The binder covered a surface formed by a helix and the neighbouring N-terminal strand of its target, a short chain dehydrogenase-like proteobacteria domain-containing protein from Erythrobacteraceae. The binder was a nanobody (VHH) of 125 residues, numbered here sequentially rather than by an antibody scheme. All structures and outcomes were computed predictions, and none was tested by experiment.

Target sequence: MNNALVEVTGLPAAPIDAAAAFHRDFVDQIRRYAREGDVVVVFDHADHDHRAWRLAAVQELAREAAPHRVNGVEGEDVQQVSETLFYLQSASGVTGQLLELARTSD

Starting nanobody: QVQLQESGGGLVQAGGSLRLSCAASGHISSDYTMGWFRQAPGKEREFVGAISLSDGSTSYADSVKDRFTISRDNAKNTVYLEMNNLKPEDTAVYYCAANQIITDDAGRRIATPYWGQGTQVTVSS

The predicted pose of the binder on its target:
Amino acid sequence: MNNALVEVTGLPAAPIDAAAAFHRDFVDQIRRYAREGDVVVVFDHADHDHRAWRLAAVQELAREAAPHRVNGVEGEDVQQVSETLFYLQSASGVTGQLLELARTSD
Amino acid sequence: QVQLQESGGGLVQAGGSLRLSCAASGHISSDYTMGWFRQAPGKEREFVGAISLSDGSTSYADSVKDRFTISRDNAKNTVYLEMNNLKPEDTAVYYCAANQIITDDAGRRIATPYWGQGTQVTVSS
Repeated sequence: MNNALVEVTGLPAAPIDAAAAFHRDFVDQIRRYAREGDVVVVFDHADHDHRAWRLAAVQELAREAAPHRVNGVEGEDVQQVSETLFYLQSASGVTGQLLELARTSD
Repeated sequence: QVQLQESGGGLVQAGGSLRLSCAASGHISSDYTMGWFRQAPGKEREFVGAISLSDGSTSYADSVKDRFTISRDNAKNTVYLEMNNLKPEDTAVYYCAANQIITDDAGRRIATPYWGQGTQVTVSS
């Protein structure tokens, strides 16, 4: 089963505006990929104010995508993202989660 | 499309060593990360370790970190797992895996995973 990786970039700084832009610019692609397989949404690291809308979006996308999975990660280090993809391949029950990656490679 | 074939599994006594190979066929490039997983009977598949084909950096699960080593041979499109000081709890089917991360024209990254068939490793006490 393929895992589509959708990297989310270019969002506005304010959480409300970022959520709106995410839904406008990325959600259709995520839904399209989720019909064909599992999806991992990659966000950058962000402060606390962004976590709530990111988690809610990932949870709603995951609910719609079942039986395919949608998860999010916060962090863009290439190796950590690849390792998270391998983890998700081995953890078949994990969906709708927002996983914060280590900040060791700012 | 990439196809992965593991080899080198077998029966070994506790404390012994084995070297697994994962030969990749098809189009392989430096934008791949390759890794090893294992699955013991009645358990979920678990991560063992990975190597980036771009810079050779490696990572390992804590349970194997001082005993297992991942290396590569770019000339043969082959990744190796050297397993030393094997323990009965290392008994499992070992799978090779690869993720291709592609950047599309819009700058988005897409990963497509590939899996091998698995090779059995049995460690007797």

In the starting model, nanobody Thr33, Phe37, Ala97 and Asn99 gathered around Phe86 of the target helix. CDR2 hydrogen-bonded to target Gln79 and Glu83, while CDR3 reached target Leu85, Gln89 and, on the strand, Glu7. Each step made one mutation in the best design so far, called the reference, and was judged against it.

## Step 1: A111P

Predicted affinity for the target was reduced after A111P. Ala111 in CDR3 had rested against target Leu85, whereas the proline variant could not be placed with confidence. Proline restricts the backbone and removes its amide hydrogen, either of which may have unsettled this part of the loop.

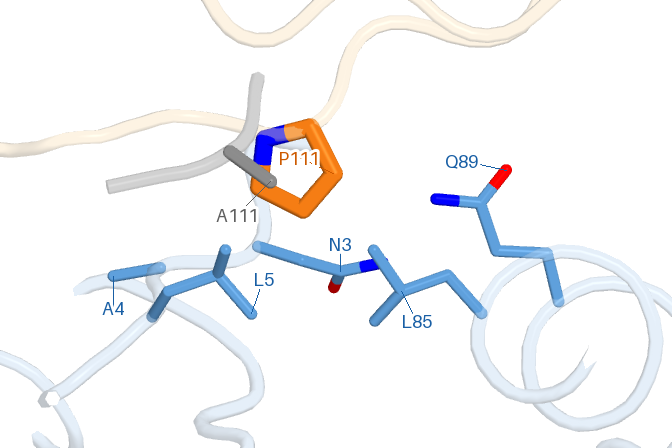
A111P is shown with the old side chain in gray, the new one in orange, and target residues including Asn3, Leu5 and Leu85 in blue. Only one of the repeated predictions is pictured each time, with dashes for its possible hydrogen bonds; a bond that most other predictions lack is treated as absent in the text.

## Step 2: I101Y

For I101Y, the prediction was essentially flat binding. Ile101 in CDR3 had only grazed target Leu5 and Ser82; tyrosine packed against both and against Leu85, and hydrogen-bonded to Ser82. Elsewhere, contacts with target Leu5 and Met1 appeared, while nanobody Trp115 left target Gln89. The added contacts brought no net benefit, and the mutation was not kept.

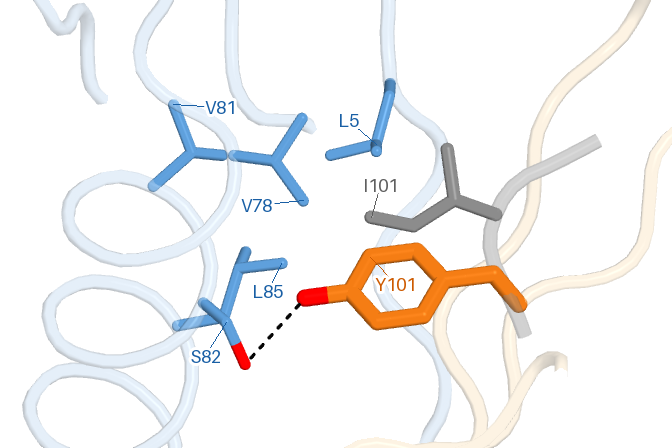
I101Y is shown with target Leu5, Ser82 and Leu85.

## Step 3: R109Y

Given R109Y, the model expected diminished binding. Arg109 in CDR3 had lain against target Glu7 and formed a salt bridge with it. No reliable pose emerged with tyrosine, possibly because a neutral ring cannot supply that charge pairing.

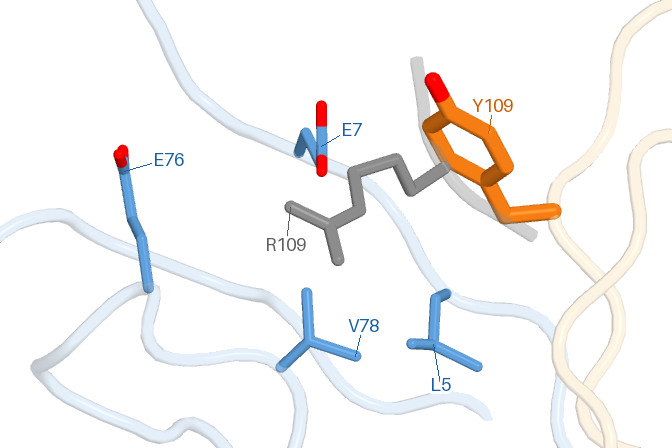
R109Y is shown with target Leu5, Glu7, Glu76 and Val78.

## Step 4: R109L

Relative to the reference, R109L weakened the predicted interaction. Leucine offered only hydrocarbon to the carboxylate of target Glu7, and the nanobody's placement was again uncertain. That both an aliphatic and an aromatic replacement fared poorly suggested that the lost charge mattered.

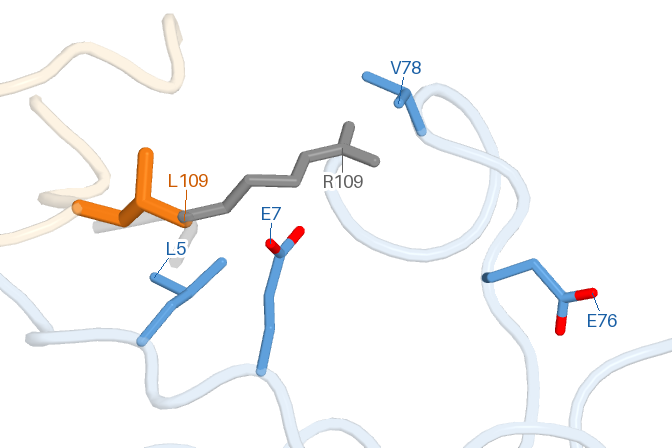
R109L is shown with target Leu5, Glu7, Glu76 and Val78.

## Step 5: A111R

The modelled interaction of the A111R variant lost strength against the reference. A long, charged side chain replaced the methyl group beside target Leu85, and no dependable arrangement was found. Together with the proline result, this suggested a need for a small residue with an ordinary backbone. The starting design remained the reference.

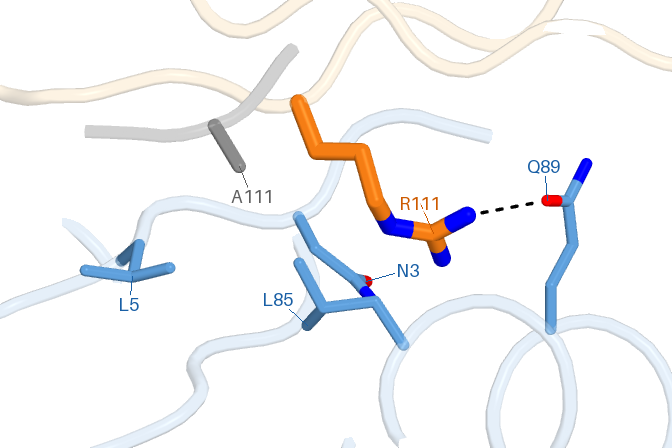
A111R is shown with target Asn3, Leu5, Leu85 and Gln89.

## Step 6: N99Q

Predicted affinity improved after N99Q. Asn99 in CDR3 had simply packed against target Phe86. Glutamine lay against target Leu85 and Phe86 and hydrogen-bonded to Gln89 and to the backbone of Ser82 and Phe86. Its extra methylene probably brought the amide within reach of these partners.

In the framework, Glu44 gained a hydrogen bond to target Ser92, and Phe47 met target Tyr87 and bonded through its backbone to target Ser90. Nanobody Arg45, Ser57 and Ser59 lost their respective contacts with target Ser90, Gln79 and Glu83. This variant became the reference.

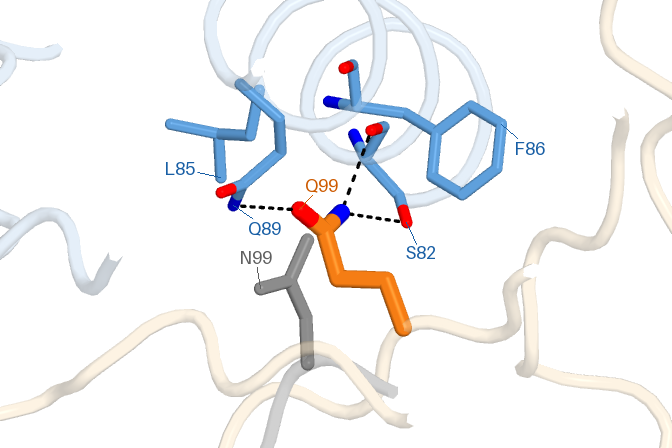
N99Q is shown with target Ser82, Leu85, Phe86 and Gln89.

## Step 7: Q99R

For Q99R, predicted binding was sharply down. The hydrogen bonds and packing of nanobody Gln99 along the target helix gave way to a complex that could not be modelled confidently. Length alone was evidently insufficient: arginine is bulkier, charged and unable to accept hydrogen bonds through its side chain, and probably did not fit the site.

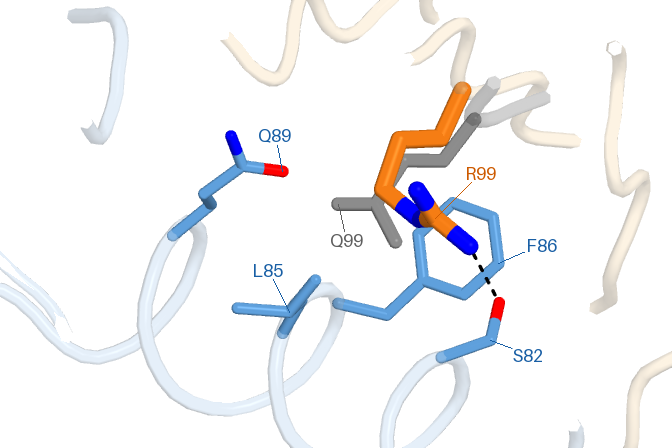
Q99R is shown with target Ser82, Leu85, Phe86 and Gln89.

## Step 8: R109K

Given R109K, binding was expected to be largely unaltered. In the current reference, Arg109 made a backbone-to-backbone hydrogen bond with target Leu5 as well as the salt bridge to Glu7. Lysine preserved both and also packed against Glu7, supporting the inference that positive charge was the important feature. The reference kept arginine.

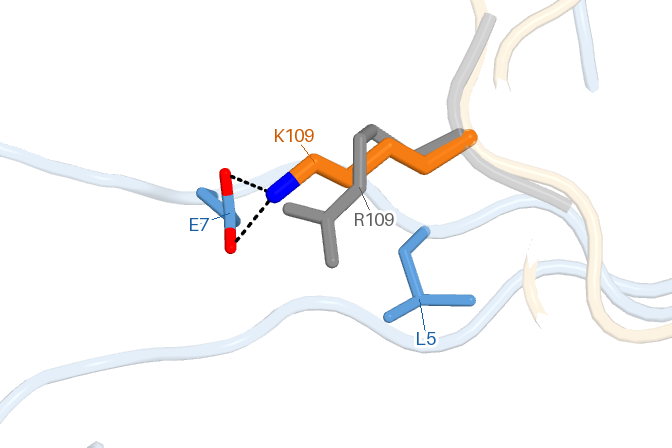
R109K is shown with target Leu5 and Glu7.

## Step 9: I110L

Relative to the reference, I110L made the computed interaction neither stronger nor weaker. Ile110 in CDR3 had touched target Asn2 and Ala4, and leucine retained only Ala4. The Asn2 contact and the exact branching of the side chain therefore seemed to matter little. The mutation was not carried forward.

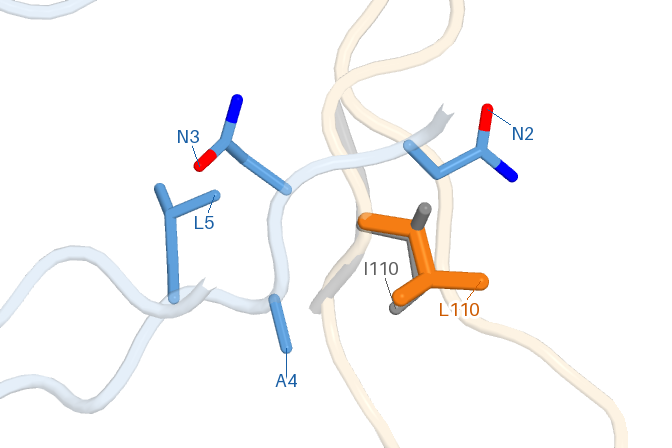
I110L is shown with target Asn2, Asn3, Ala4 and Leu5.

## Step 10: A98S

The A98S variant was predicted to lose binding strength against the reference. Both alanine and serine at this CDR3 position made only marginal contact with target Phe86. Nanobody Arg109 gained packing on the target strand, but hydrogen bonds from nanobody Phe47, Ser57 and Gln99 to target Ser90, Glu83 and Ser82, respectively, disappeared. The hydroxyl may have acted indirectly by disturbing the base of the loop.

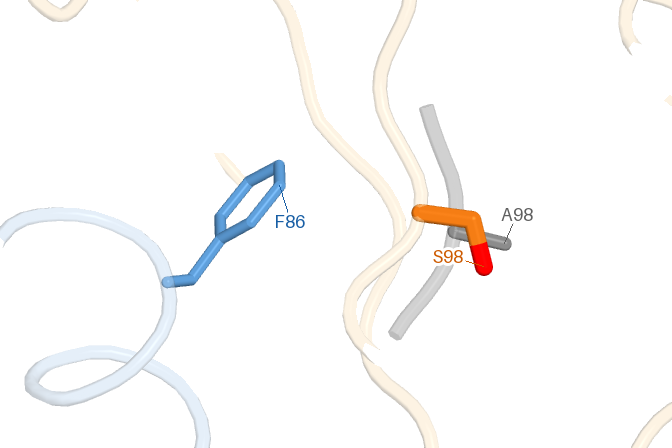
A98S is shown with target Phe86.

## Step 11: R109Y

Predicted affinity was greatly reduced after R109Y, now made in the presence of N99Q. Arginine had engaged the backbone of target Leu5 and the charge of Glu7, while tyrosine again yielded no trustworthy pose. The improved contacts on the helix apparently could not compensate for losing the salt bridge.

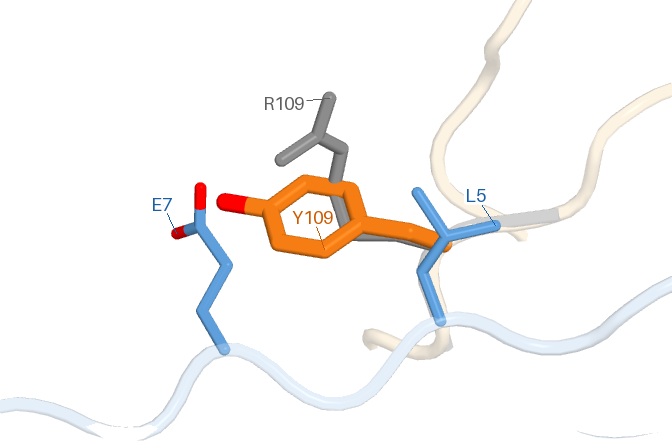
R109Y is shown with target Leu5 and Glu7.

## Step 12: R109M

The prediction for R109M was a steep fall in binding. The contacts with target Leu5 and Glu7 could no longer be assigned, because the nanobody's position was uncertain. Methionine is long and flexible like lysine but uncharged, so the contrast between them pointed to charge more than shape.

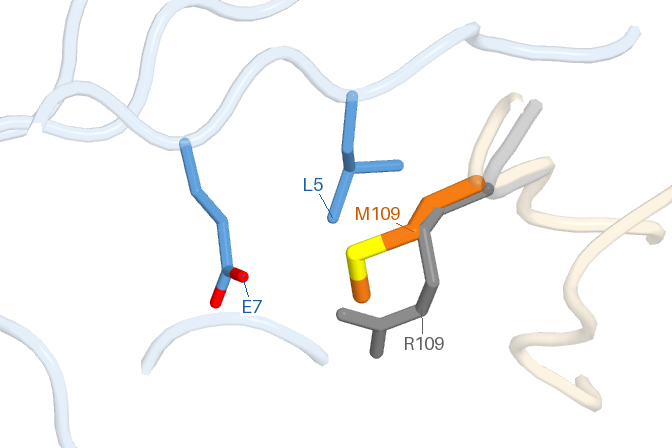
R109M is shown with target Leu5 and Glu7.

## Step 13: A98H

Given A98H, the model anticipated diminished binding. Despite its size, histidine scarcely reached target Phe86, just as alanine had. Nanobody Thr112 gained contact with target Asn2, but nanobody Phe47 and Ala50 came away from Phe86, and Phe47 lost its bond to target Ser90. As with serine, a larger, more polar side chain seemed to perturb other residues at the interface.

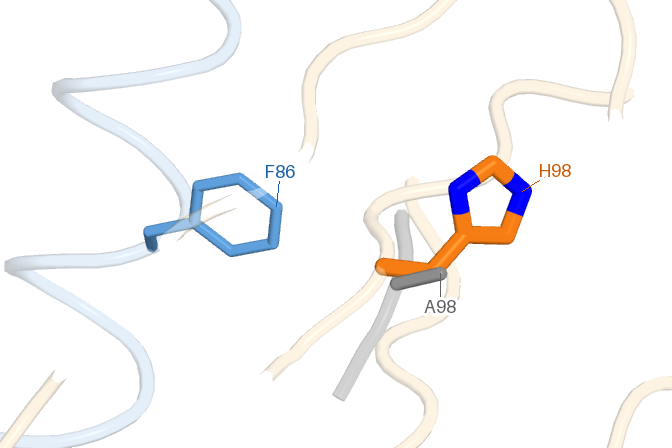
A98H is shown with target Phe86.

## Step 14: S57A

Compared with the reference, S57A left the predicted interaction about as strong. Ser57 in CDR2 had hydrogen-bonded to target Glu83, which alanine merely brushed. That bond appeared dispensable, perhaps because water could satisfy the carboxylate equally well. Serine was retained.

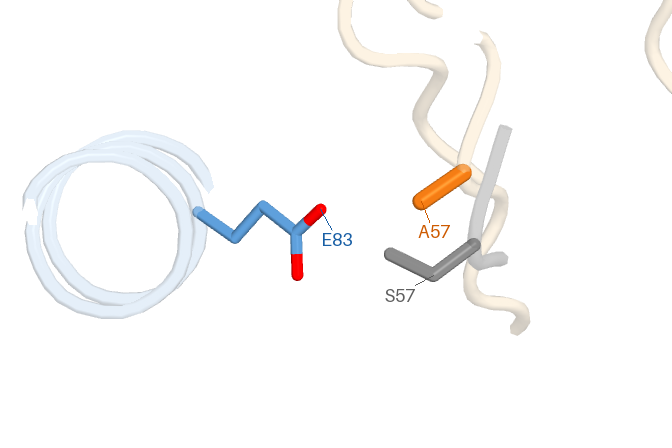
S57A is shown with target Glu83.

## Step 15: T33A

The computed interaction of the T33A variant was weaker than that of the reference. Thr33 in CDR1 had hydrogen-bonded to target Ser82 and packed against Glu83 and Phe86; alanine kept only a glancing contact with Ser82. New contacts formed elsewhere with target Glu83 and Leu5, but framework contacts with target Phe86, Ser90 and Ser92 were lost. Threonine's hydroxyl and methyl groups probably suited this partly polar, partly aromatic patch.

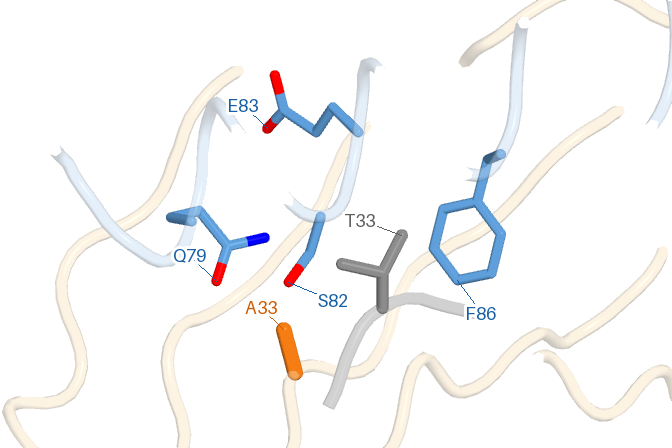
T33A is shown with target Gln79, Ser82, Glu83 and Phe86.

## Step 16: R108E

Modelled affinity was reduced after R108E. Arg108 in CDR3 had leaned on target Tyr33 and formed a salt bridge with target Glu36. Glutamate kept the Tyr33 contact but lost the bridge, and was probably repelled by Glu36. Contacts with target Glu83, Tyr87 and Gln89 were also lost.

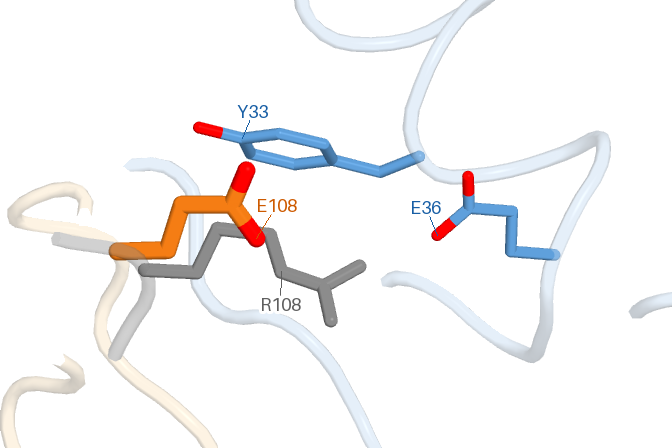
R108E is shown with target Tyr33 and Glu36.

## Step 17: G35L

For G35L, predicted binding stayed roughly level. Gly35 in CDR1 had hardly touched target Phe86, whereas leucine packed against Ser82, Glu83 and Phe86 of the helix. The nanobody shifted, gaining some contacts while giving up others, including that of its Thr33 with target Phe86. The added bulk seemed to exchange one fit for a comparable one, and glycine was kept.

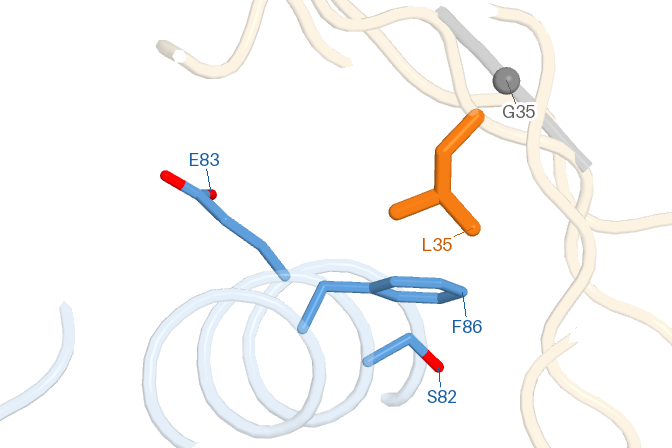
G35L is shown with target Ser82, Glu83 and Phe86, with the old binder laid onto the new pose.

## Step 18: P113I

Given P113I, the model expected improved binding. Pro113 in CDR3 had packed against target Gln89; isoleucine maintained that contact and also reached target Phe86. The branched hydrophobic side chain probably buried more of the aromatic ring, although releasing proline's backbone constraint may also have helped. This variant became the reference.

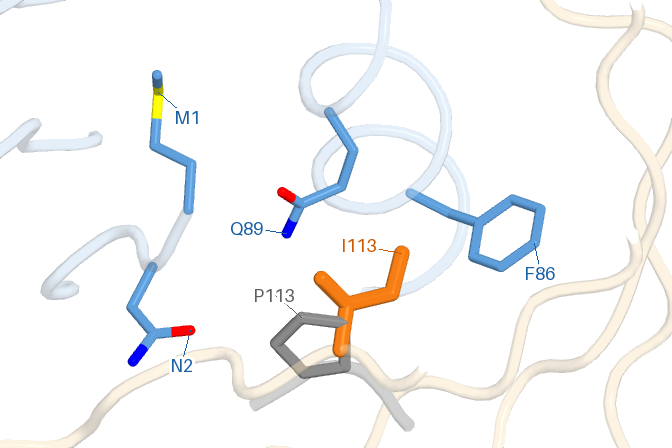
P113I is shown with target Met1, Asn2, Phe86 and Gln89.

## Step 19: I101Y

Relative to the new reference, I101Y made the predicted interaction much weaker. Nanobody Ile101 by now packed against target Leu5, Ser82 and Leu85. Tyrosine did likewise and added a hydrogen bond to the Ser82 backbone. Nanobody Thr112 met target Asn2, but Phe47 in the framework lost target Tyr87 and Ser90, and Ser54 in CDR2 lost target Gln79.

The same mutation had been neutral in step 2. With isoleucine already filling the site, the larger ring may have displaced other parts of the interface, though the contacts did not fully explain the size of the loss.

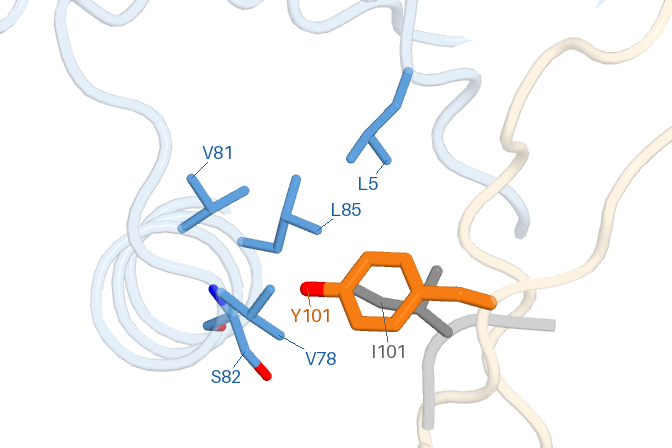
I101Y is shown with target Leu5, Val78, Val81, Ser82 and Leu85.

## The resulting design and what the target favored

The best design carried N99Q and P113I. Its predicted binding was far better than that of the starting nanobody, and its interface was modelled with moderate confidence.

Final nanobody: QVQLQESGGGLVQAGGSLRLSCAASGHISSDYTMGWFRQAPGKEREFVGAISLSDGSTSYADSVKDRFTISRDNAKNTVYLEMNNLKPEDTAVYYCAAQQIITDDAGRRIATIYWGQGTQVTVSS

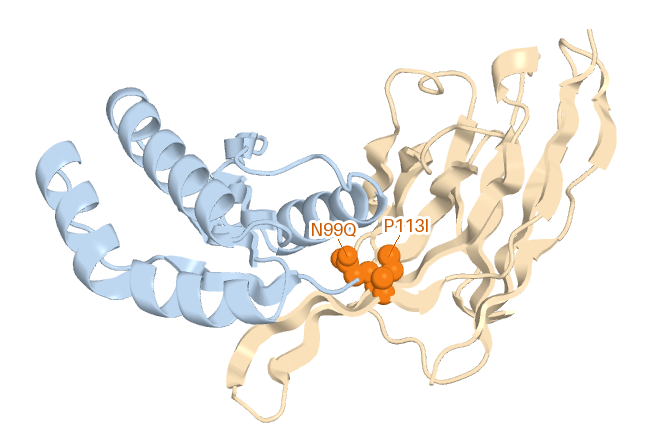
The whole final complex is shown with the target in pale blue, the binder in pale orange, and the N99Q and P113I side chains as orange spheres.

The predictions favored a binder that enclosed target Phe86, here with Thr33, Phe37, Phe47, Ala50, Ala97, Gln99 and Ile113. At binder position 99 they preferred a neutral amide long enough to hydrogen-bond along the helix, at 113 a hydrophobic side chain that reached the ring, and at 33 threonine over alanine.

They also favored positive charges facing the target's acidic residues: arginine or lysine at binder position 109 for Glu7, and arginine over glutamate at 108 for Glu36. CDR3 paired with the target strand through backbone hydrogen bonds from Arg109 to target Leu5 and from Ala111 to target Asn3, a pairing that may explain the poor showing of proline at 111.

Changes to avoid in the binder, according to the predictions, were neutral residues at 109, charge reversal at 108, arginine at 99, larger replacements for Ala98 or Ala111, and tyrosine at 101 once isoleucine was well packed. The mutations tried at 35, 57 and 110 were tolerated without benefit. Added local contacts did not reliably improve predicted binding, and had to be weighed against changes across the rest of the interface.